Our target is a cupin domain-containing protein from Gammaproteobacteria, possibly just one domain of it.

Target sequence: MPVKHIFSFDSLQNQAGQSVTAPAEVMLGGNPVTTDWPAFDSADGRVSIGIWESEEYHKIKQHPNEMEYCYILEGTVRISDKEGNSQEFSQGQAFIVQPGFDGVWESLGKVRKHYIICQCN

Starting binder: MSEEARRRLRAEIYREFMEAAREVREAAQRGDDSILRNPRVRRAFANFIEKNGLGPQEFRSPTDAARFVVRVLYV

Co-folded model of the target and the binder:
Amino acid sequence: MPVKHIFSFDSLQNQAGQSVTAPAEVMLGGNPVTTDWPAFDSADGRVSIGIWESEEYHKIKQHPNEMEYCYILEGTVRISDKEGNSQEFSQGQAFIVQPGFDGVWESLGKVRKHYIICQCN
Amino acid sequence: MSEEARRRLRAEIYREFMEAAREVREAAQRGDDSILRNPRVRRAFANFIEKNGLGPQEFRSPTDAARFVVRVLYV
Repeated sequence: MPVKHIFSFDSLQNQAGQSVTAPAEVMLGGNPVTTDWPAFDSADGRVSIGIWESEEYHKIKQHPNEMEYCYILEGTVRISDKEGNSQEFSQGQAFIVQPGFDGVWESLGKVRKHYIICQCN
Repeated sequence: MSEEARRRLRAEIYREFMEAAREVREAAQRGDDSILRNPRVRRAFANFIEKNGLGPQEFRSPTDAARFVVRVLYV
């Protein structure tokens, strides 16, 4: 029996997910169609939590006012800034995209993540 | 239509969507349901949705529309 006011990500395991297409204006390569499994959205729209999955997927990533916590469940992501710095994160690793980030997200093949996105302004 | 004109149209649709998206997110935070009836906001969302081939979208509240914005722009 589910515990009151507790939501388990296990309840998402066998759902098909929702297709989301990234805008052409941000796409740099790969397949713009991704899959989202929303787990929680606050009533005021400030907090979004879920599971996300892509194939090869390279995009401009801009978070002027948004924090994002990423935990990589599968695959490898390369995150790059406009100064030529980059970092890779793979299964079992976590990172935070801080407000003000402007750079590139690269899913190097299939990637699945838990995400928490919060509007911070 | 030339390639350059196509690019400019897409950029304009994207800019109009970004502005409407900001307004929708602000309205969701203050609980203002009337934003979904604003003709400019409706057109900006509709144009963006059509241009990107996303199929029909229905928003029951400003929070639903804000969630869509987060999914297409930030996730």

The structures and effects we discuss are computed, not measured, and real binding may differ.

In round one, the starting design is our reference, and we try isoleucine in place of Ala28, a first-helix binder residue that just grazes the target's Asp44. Following this mutation, the complex shows impaired predicted binding. Isoleucine does rest against Asp44, but the binder's Gln29 lets go of the target's Arg46, and its Tyr74 loses a backbone hydrogen bond to the target's His63. The added bulk may nudge the binder out of position.

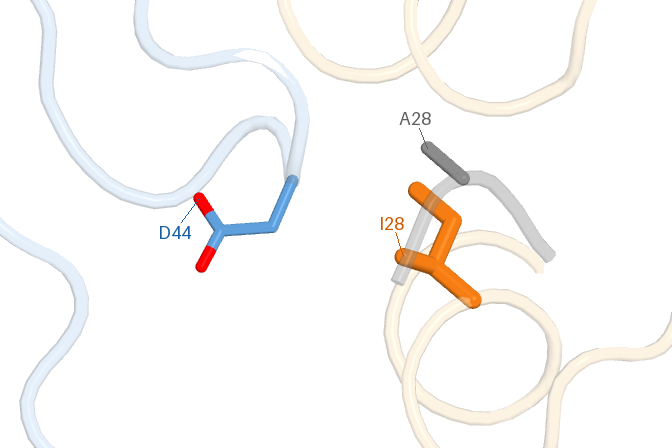
Isoleucine in place of Ala28 near the target's Asp44, with the old side chain gray, the new one orange and target residues blue. Throughout, dashed lines are the polar contacts of just the one model drawn; the text goes by what most predictions agree on, which may be fewer bonds.

Round two puts glutamine in place of Tyr14, which lies on the same helix against the target's Pro23 and Glu25. Now, when it comes to this mutation, predicted binding gets worse. Glutamine only brushes Glu25 and loses Pro23. Aromatic rings stack well on proline, and a flexible amide is probably a poor substitute.

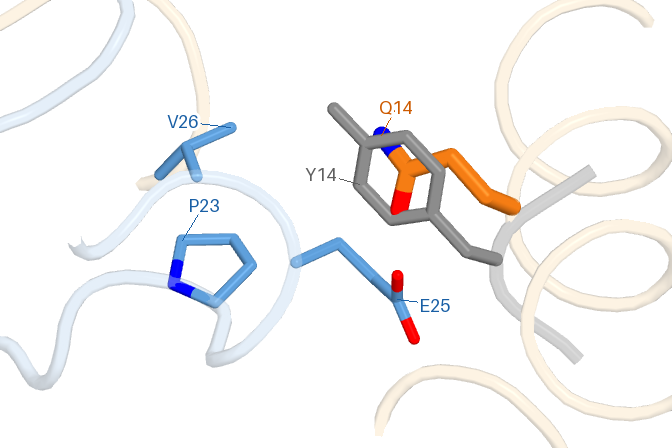
Glutamine in place of Tyr14, with the target's Pro23, Glu25 and Val26.

Next comes isoleucine in place of Val75. This C-terminal binder residue nestles against the target's Trp52, Tyr115 and Ile117, while its backbone hydrogen-bonds to Lys113. With isoleucine in place, modelled binding is about the same as for the reference. Those contacts survive and a backbone bond to the target's Lys61 appears, though the binder's Tyr74 no longer leans on His63. The pocket seems to accept either branched hydrophobic residue. We keep valine.

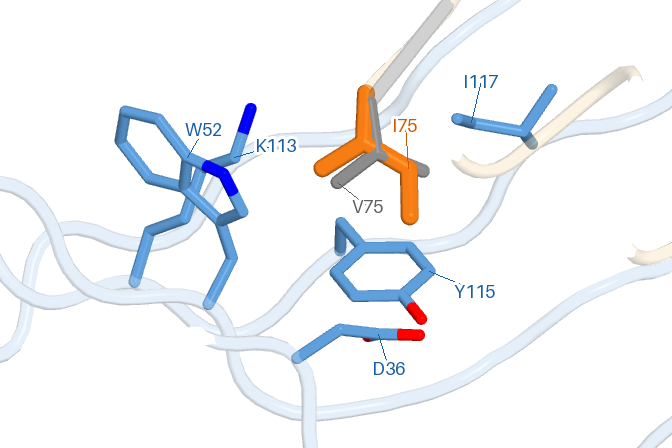
Isoleucine in place of Val75, with the target's Asp36, Trp52, Lys113, Tyr115 and Ile117.

Round four tries phenylalanine in place of Tyr74, on the binder's fourth helix. The tyrosine lies against the target's His63 and Glu66, and its backbone hydrogen-bonds to Lys61 and His63. Following the swap, the complex shows essentially unchanged predicted binding. Phenylalanine reproduces all these contacts, suggesting that the hydroxyl contributes little. The reference stands.

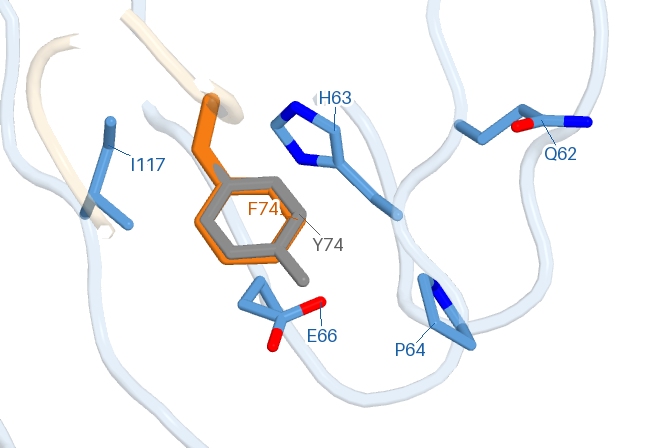
Phenylalanine in place of Tyr74, with the target's Gln62, His63, Pro64, Glu66 and Ile117.

On the same helix, we try tryptophan in place of Val72, which only skims the target's Val20, Thr21 and Pro23. Here, computed binding gets worse. Tryptophan settles against Val20 and Thr21, and the binder's Arg67 gains a hydrogen bond to the backbone of the target's Ser42. But the binder's Asn52, Leu54 and Tyr74 lose their respective links to Ala24, Thr21 and the His63 hydrogen-bonding site. The large ring probably makes room for itself at its neighbours' expense.

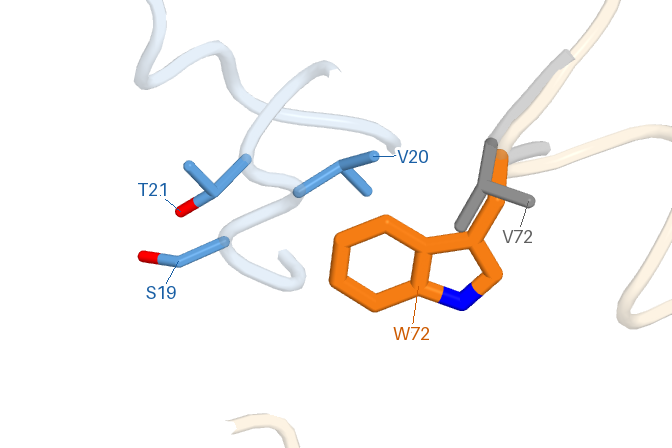
Tryptophan in place of Val72, with the target's Ser19, Val20 and Thr21.

Round six is asparagine in place of Leu73, a binder residue in glancing contact with the target's Pro23 and Lys59. With asparagine in place, predicted binding is weaker than for the reference. Its own contacts are just as faint, but next door, Tyr74 loses its backbone bond to the target's His63. Asparagine is a poorer helix former than leucine, so it may unsettle this end of the helix.

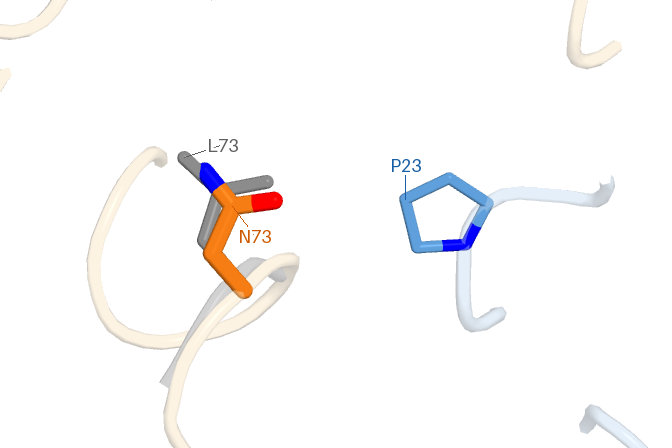
Asparagine in place of Leu73, with the target's Pro23.

We return to the binder's ring beside the target's His63 and Glu66, with isoleucine in place of Tyr74. Following this mutation, the complex shows impaired binding in the prediction. Isoleucine touches both residues and reaches Ile117, yet its backbone keeps the bond to Lys61 and loses the one to His63. The binder's Asn52 also loses its bond to the target's Ala24. Since phenylalanine is tolerated, shape probably matters more than hydrophobicity alone.

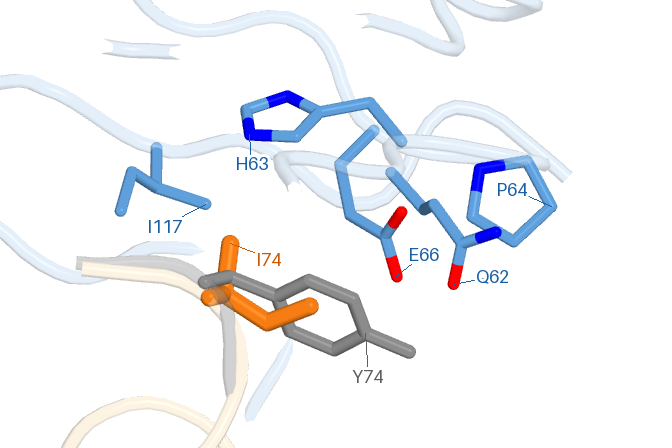
Isoleucine in place of Tyr74, with the target's Gln62, His63, Pro64, Glu66 and Ile117.

Round eight brings arginine in place of Gln29, which rests on the target's Arg46 and hydrogen-bonds to it and to Gln119. For this mutation, expected binding stays about where it was. Arginine still lies against Arg46, but gives up the hydrogen bonds and brings like charges together. The contacts do not explain why that costs so little. We stay with glutamine.

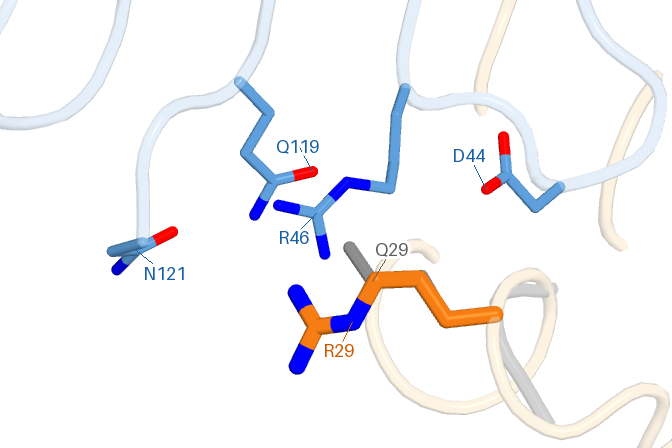
Arginine in place of Gln29, with the target's Asp44, Arg46, Gln119 and Asn121.

Now consider tyrosine in place of Thr63, a fourth-helix binder residue that touches the target's Ala43 and hydrogen-bonds to its backbone. With tyrosine in place, modelled binding is weaker than for the reference. The ring spreads over Ala43 and Asp44, but the hydrogen bond is gone. A short side chain holding its hydroxyl close to this target loop seems to be worth more than extra surface.

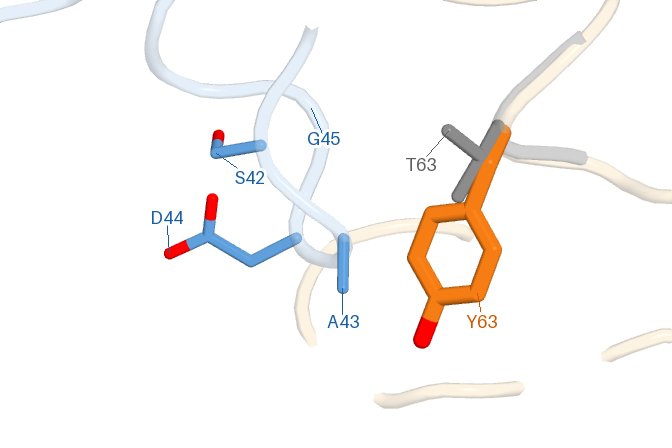
Tyrosine in place of Thr63, with the target's Ser42, Ala43, Asp44 and Gly45.

Round ten tests tryptophan in place of Tyr74, whose backbone, remember, bonds to the target's Lys61 and His63. Following this mutation, the complex shows poorer predicted binding. Tryptophan still contacts His63 and Glu66 and makes a hydrogen bond to the backbone of Gln62, while the binder's Val75 gains a backbone bond to the target's Trp52. However, the original bonds to Lys61 and His63 vanish. The larger ring probably displaces the backbone from where tyrosine and phenylalanine hold it.

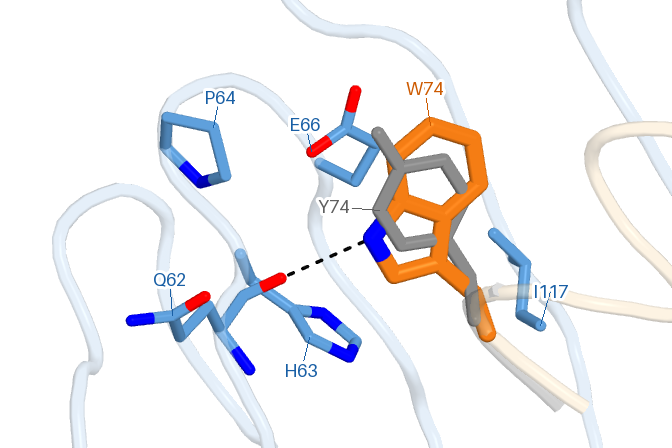
Tryptophan in place of Tyr74, with the target's Gln62, His63, Pro64, Glu66 and Ile117.

Next is isoleucine in place of Arg67, on the binder's fourth helix, where arginine lies against the target's Asp41 and forms a salt bridge with it. When it comes to this mutation, predicted binding gets better. Isoleucine keeps the contact with Asp41 without the salt bridge, so the contacts alone do not explain the gain. Perhaps the charge pair barely repays the cost of shedding water and fixing a long side chain in place. The Ile67 design becomes our reference.

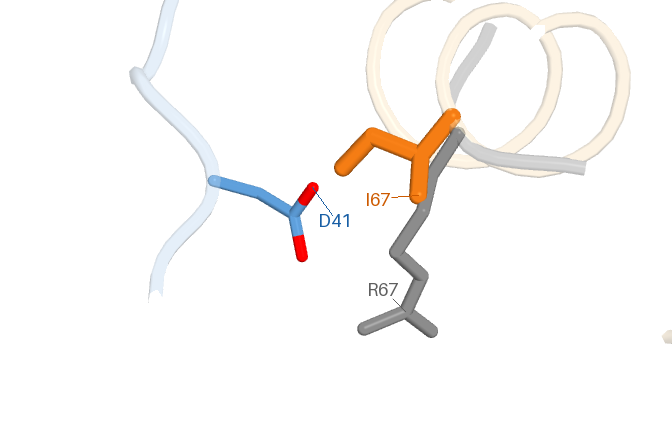
Isoleucine in place of Arg67, with the target's Asp41.

Round twelve puts tyrosine in place of Val70, which sits further along that helix against the target's Ile117. With tyrosine in place, computed binding is far weaker than for the reference. Tyrosine keeps Ile117, adds contacts with Arg46 and Ser48, and hydrogen-bonds to the backbones of Arg46 and Gln119. Elsewhere, the binder's Arg25 presses against the target's Glu66, and its Val75 loses a backbone bond to Lys59. Despite the added contacts, the ring is probably too large for this spot and disturbs how the helix sits.

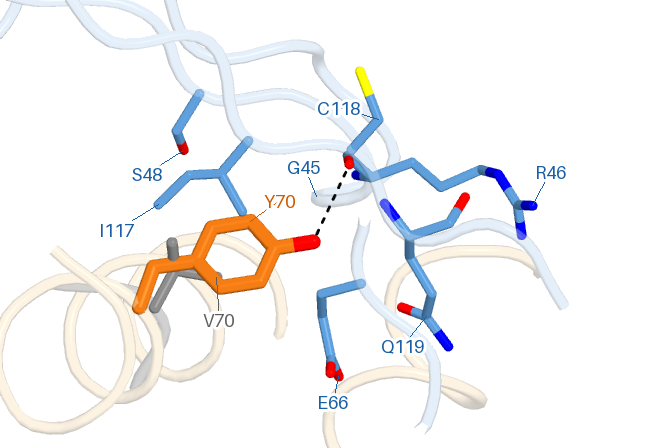
Tyrosine in place of Val70, with the target's Arg46, Ser48, Glu66, Ile117 and Gln119.

We revisit phenylalanine in place of Tyr74, now alongside Ile67, with the tyrosine still contacting the target's Lys61, His63 and Glu66. Following the swap, the complex shows essentially unchanged predicted binding. The same backbone bonds and ring contacts persist, again suggesting that the hydroxyl is dispensable. Tyrosine stays.

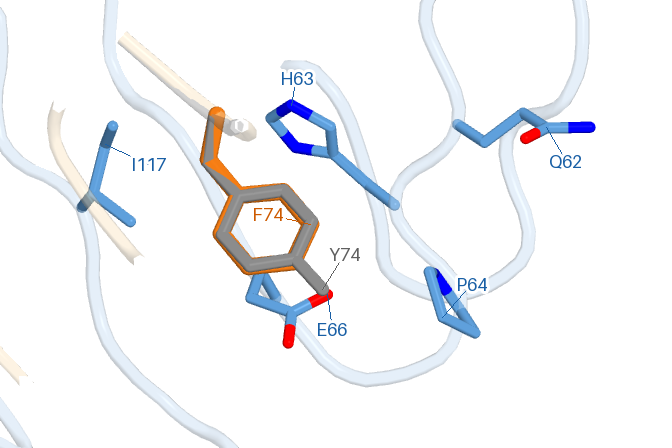
Phenylalanine in place of Tyr74 in the Ile67 design, with the target's His63, Glu66 and nearby residues.

Round fourteen is tyrosine in place of Leu54, a binder loop residue that touches the target's Thr21. Now, with this mutation, modelled binding gets better. The ring extends along the target strand over Ser19, Val20 and Thr21, and the binder's Asn52 gains a hydrogen bond to the Thr21 backbone. The broader contact or a resettling of the loop could contribute, though neither is established as the cause. Tyr54 joins Ile67 in the reference.

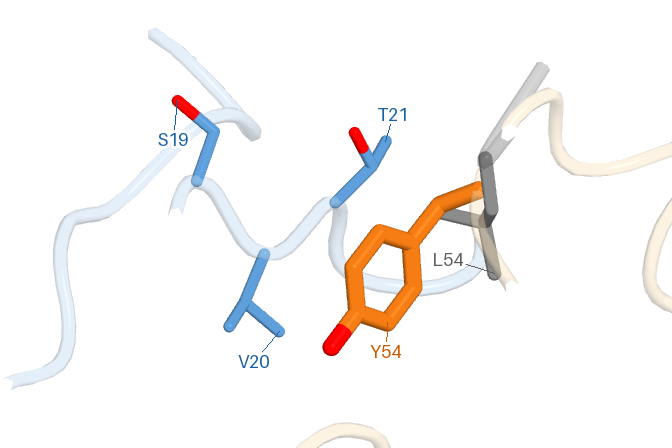
Tyrosine in place of Leu54, with the target's Ser19, Val20 and Thr21.

On the binder's third helix, we try methionine in place of Phe48, which rests on the target's Pro23. With methionine in place, predicted binding is weaker than for the reference. Methionine still touches Pro23, so the difference may lie in the quality of the contact: a flat, rigid ring likely covers proline better than a flexible chain.

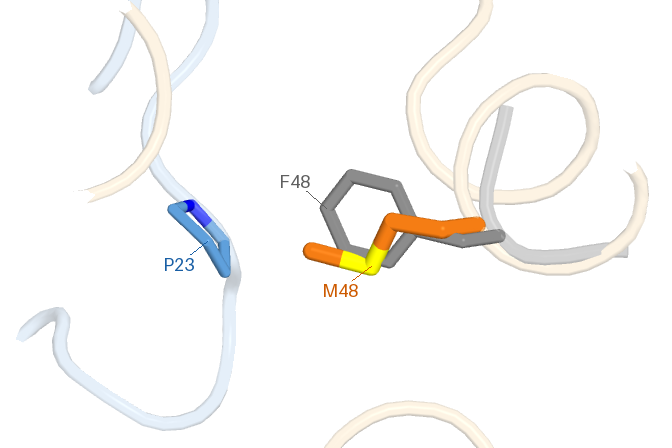
Methionine in place of Phe48, with the target's Pro23.

Round sixteen puts lysine in place of Tyr54, the binder ring lying along the target's Ser19, Val20 and Thr21. Following this mutation, the complex shows roughly unchanged predicted binding. Yet lysine makes no lasting contact with the target. So the ring's contacts are unlikely to be the whole reason for the earlier gain, and replacing leucine in this loop may matter in itself. We keep tyrosine.

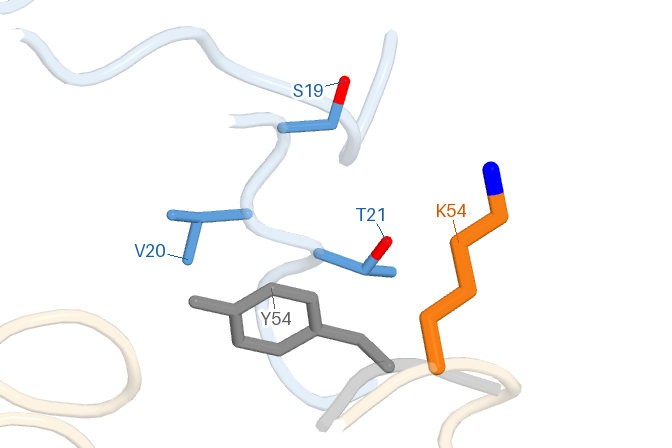
Lysine in place of Tyr54, with the target's Ser19, Val20 and Thr21.

The best design, then, carries isoleucine in place of Arg67 and tyrosine in place of Leu54. It is predicted to bind better than the starting design, and its interface is modelled with confidence.

Final binder: MSEEARRRLRAEIYREFMEAAREVREAAQRGDDSILRNPRVRRAFANFIEKNGYGPQEFRSPTDAAIFVVRVLYV

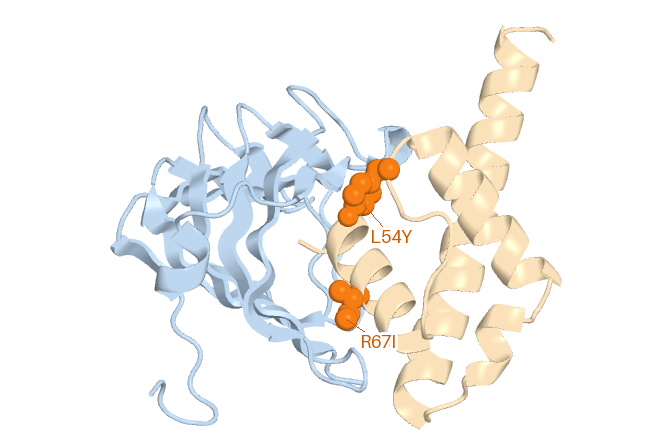
The whole final complex, with the target pale blue, the binder pale orange and the changed side chains, Tyr54 and Ile67, as orange spheres.

So what does this target want? The predictions favor a closely fitted fourth helix and C-terminus on the binder. That means threonine at 63, bonded to the backbone of the target's Ala43, and isoleucine over arginine at 67, against Asp41. It means compact valines at 70 and 72, against Ile117 and Pro23, with leucine kept at 73. Position 74 suits tyrosine or phenylalanine, with backbone bonds to Lys61 and His63, and position 75 suits valine or isoleucine, among Trp52, Tyr115 and Ile117.

Around the target's Pro23, the predictions favor aromatic rings at binder positions 14 and 48. There is more freedom at 29, which takes glutamine or arginine, and at 54, where tyrosine improves on leucine and lysine does about as well as tyrosine. In the final model, the binder's Arg25, Lys51 and Arg71 also form salt bridges with the target's Glu66, Glu25 and Asp36, respectively, though no round tests them.

What the predictions disfavor is bulk at binder positions 28, 63, 72 and especially 70, along with changes that cost position 74 its backbone bond to His63. On this target, added contacts often come with poorer predicted binding, so look at what each new side chain displaces as well as what it touches.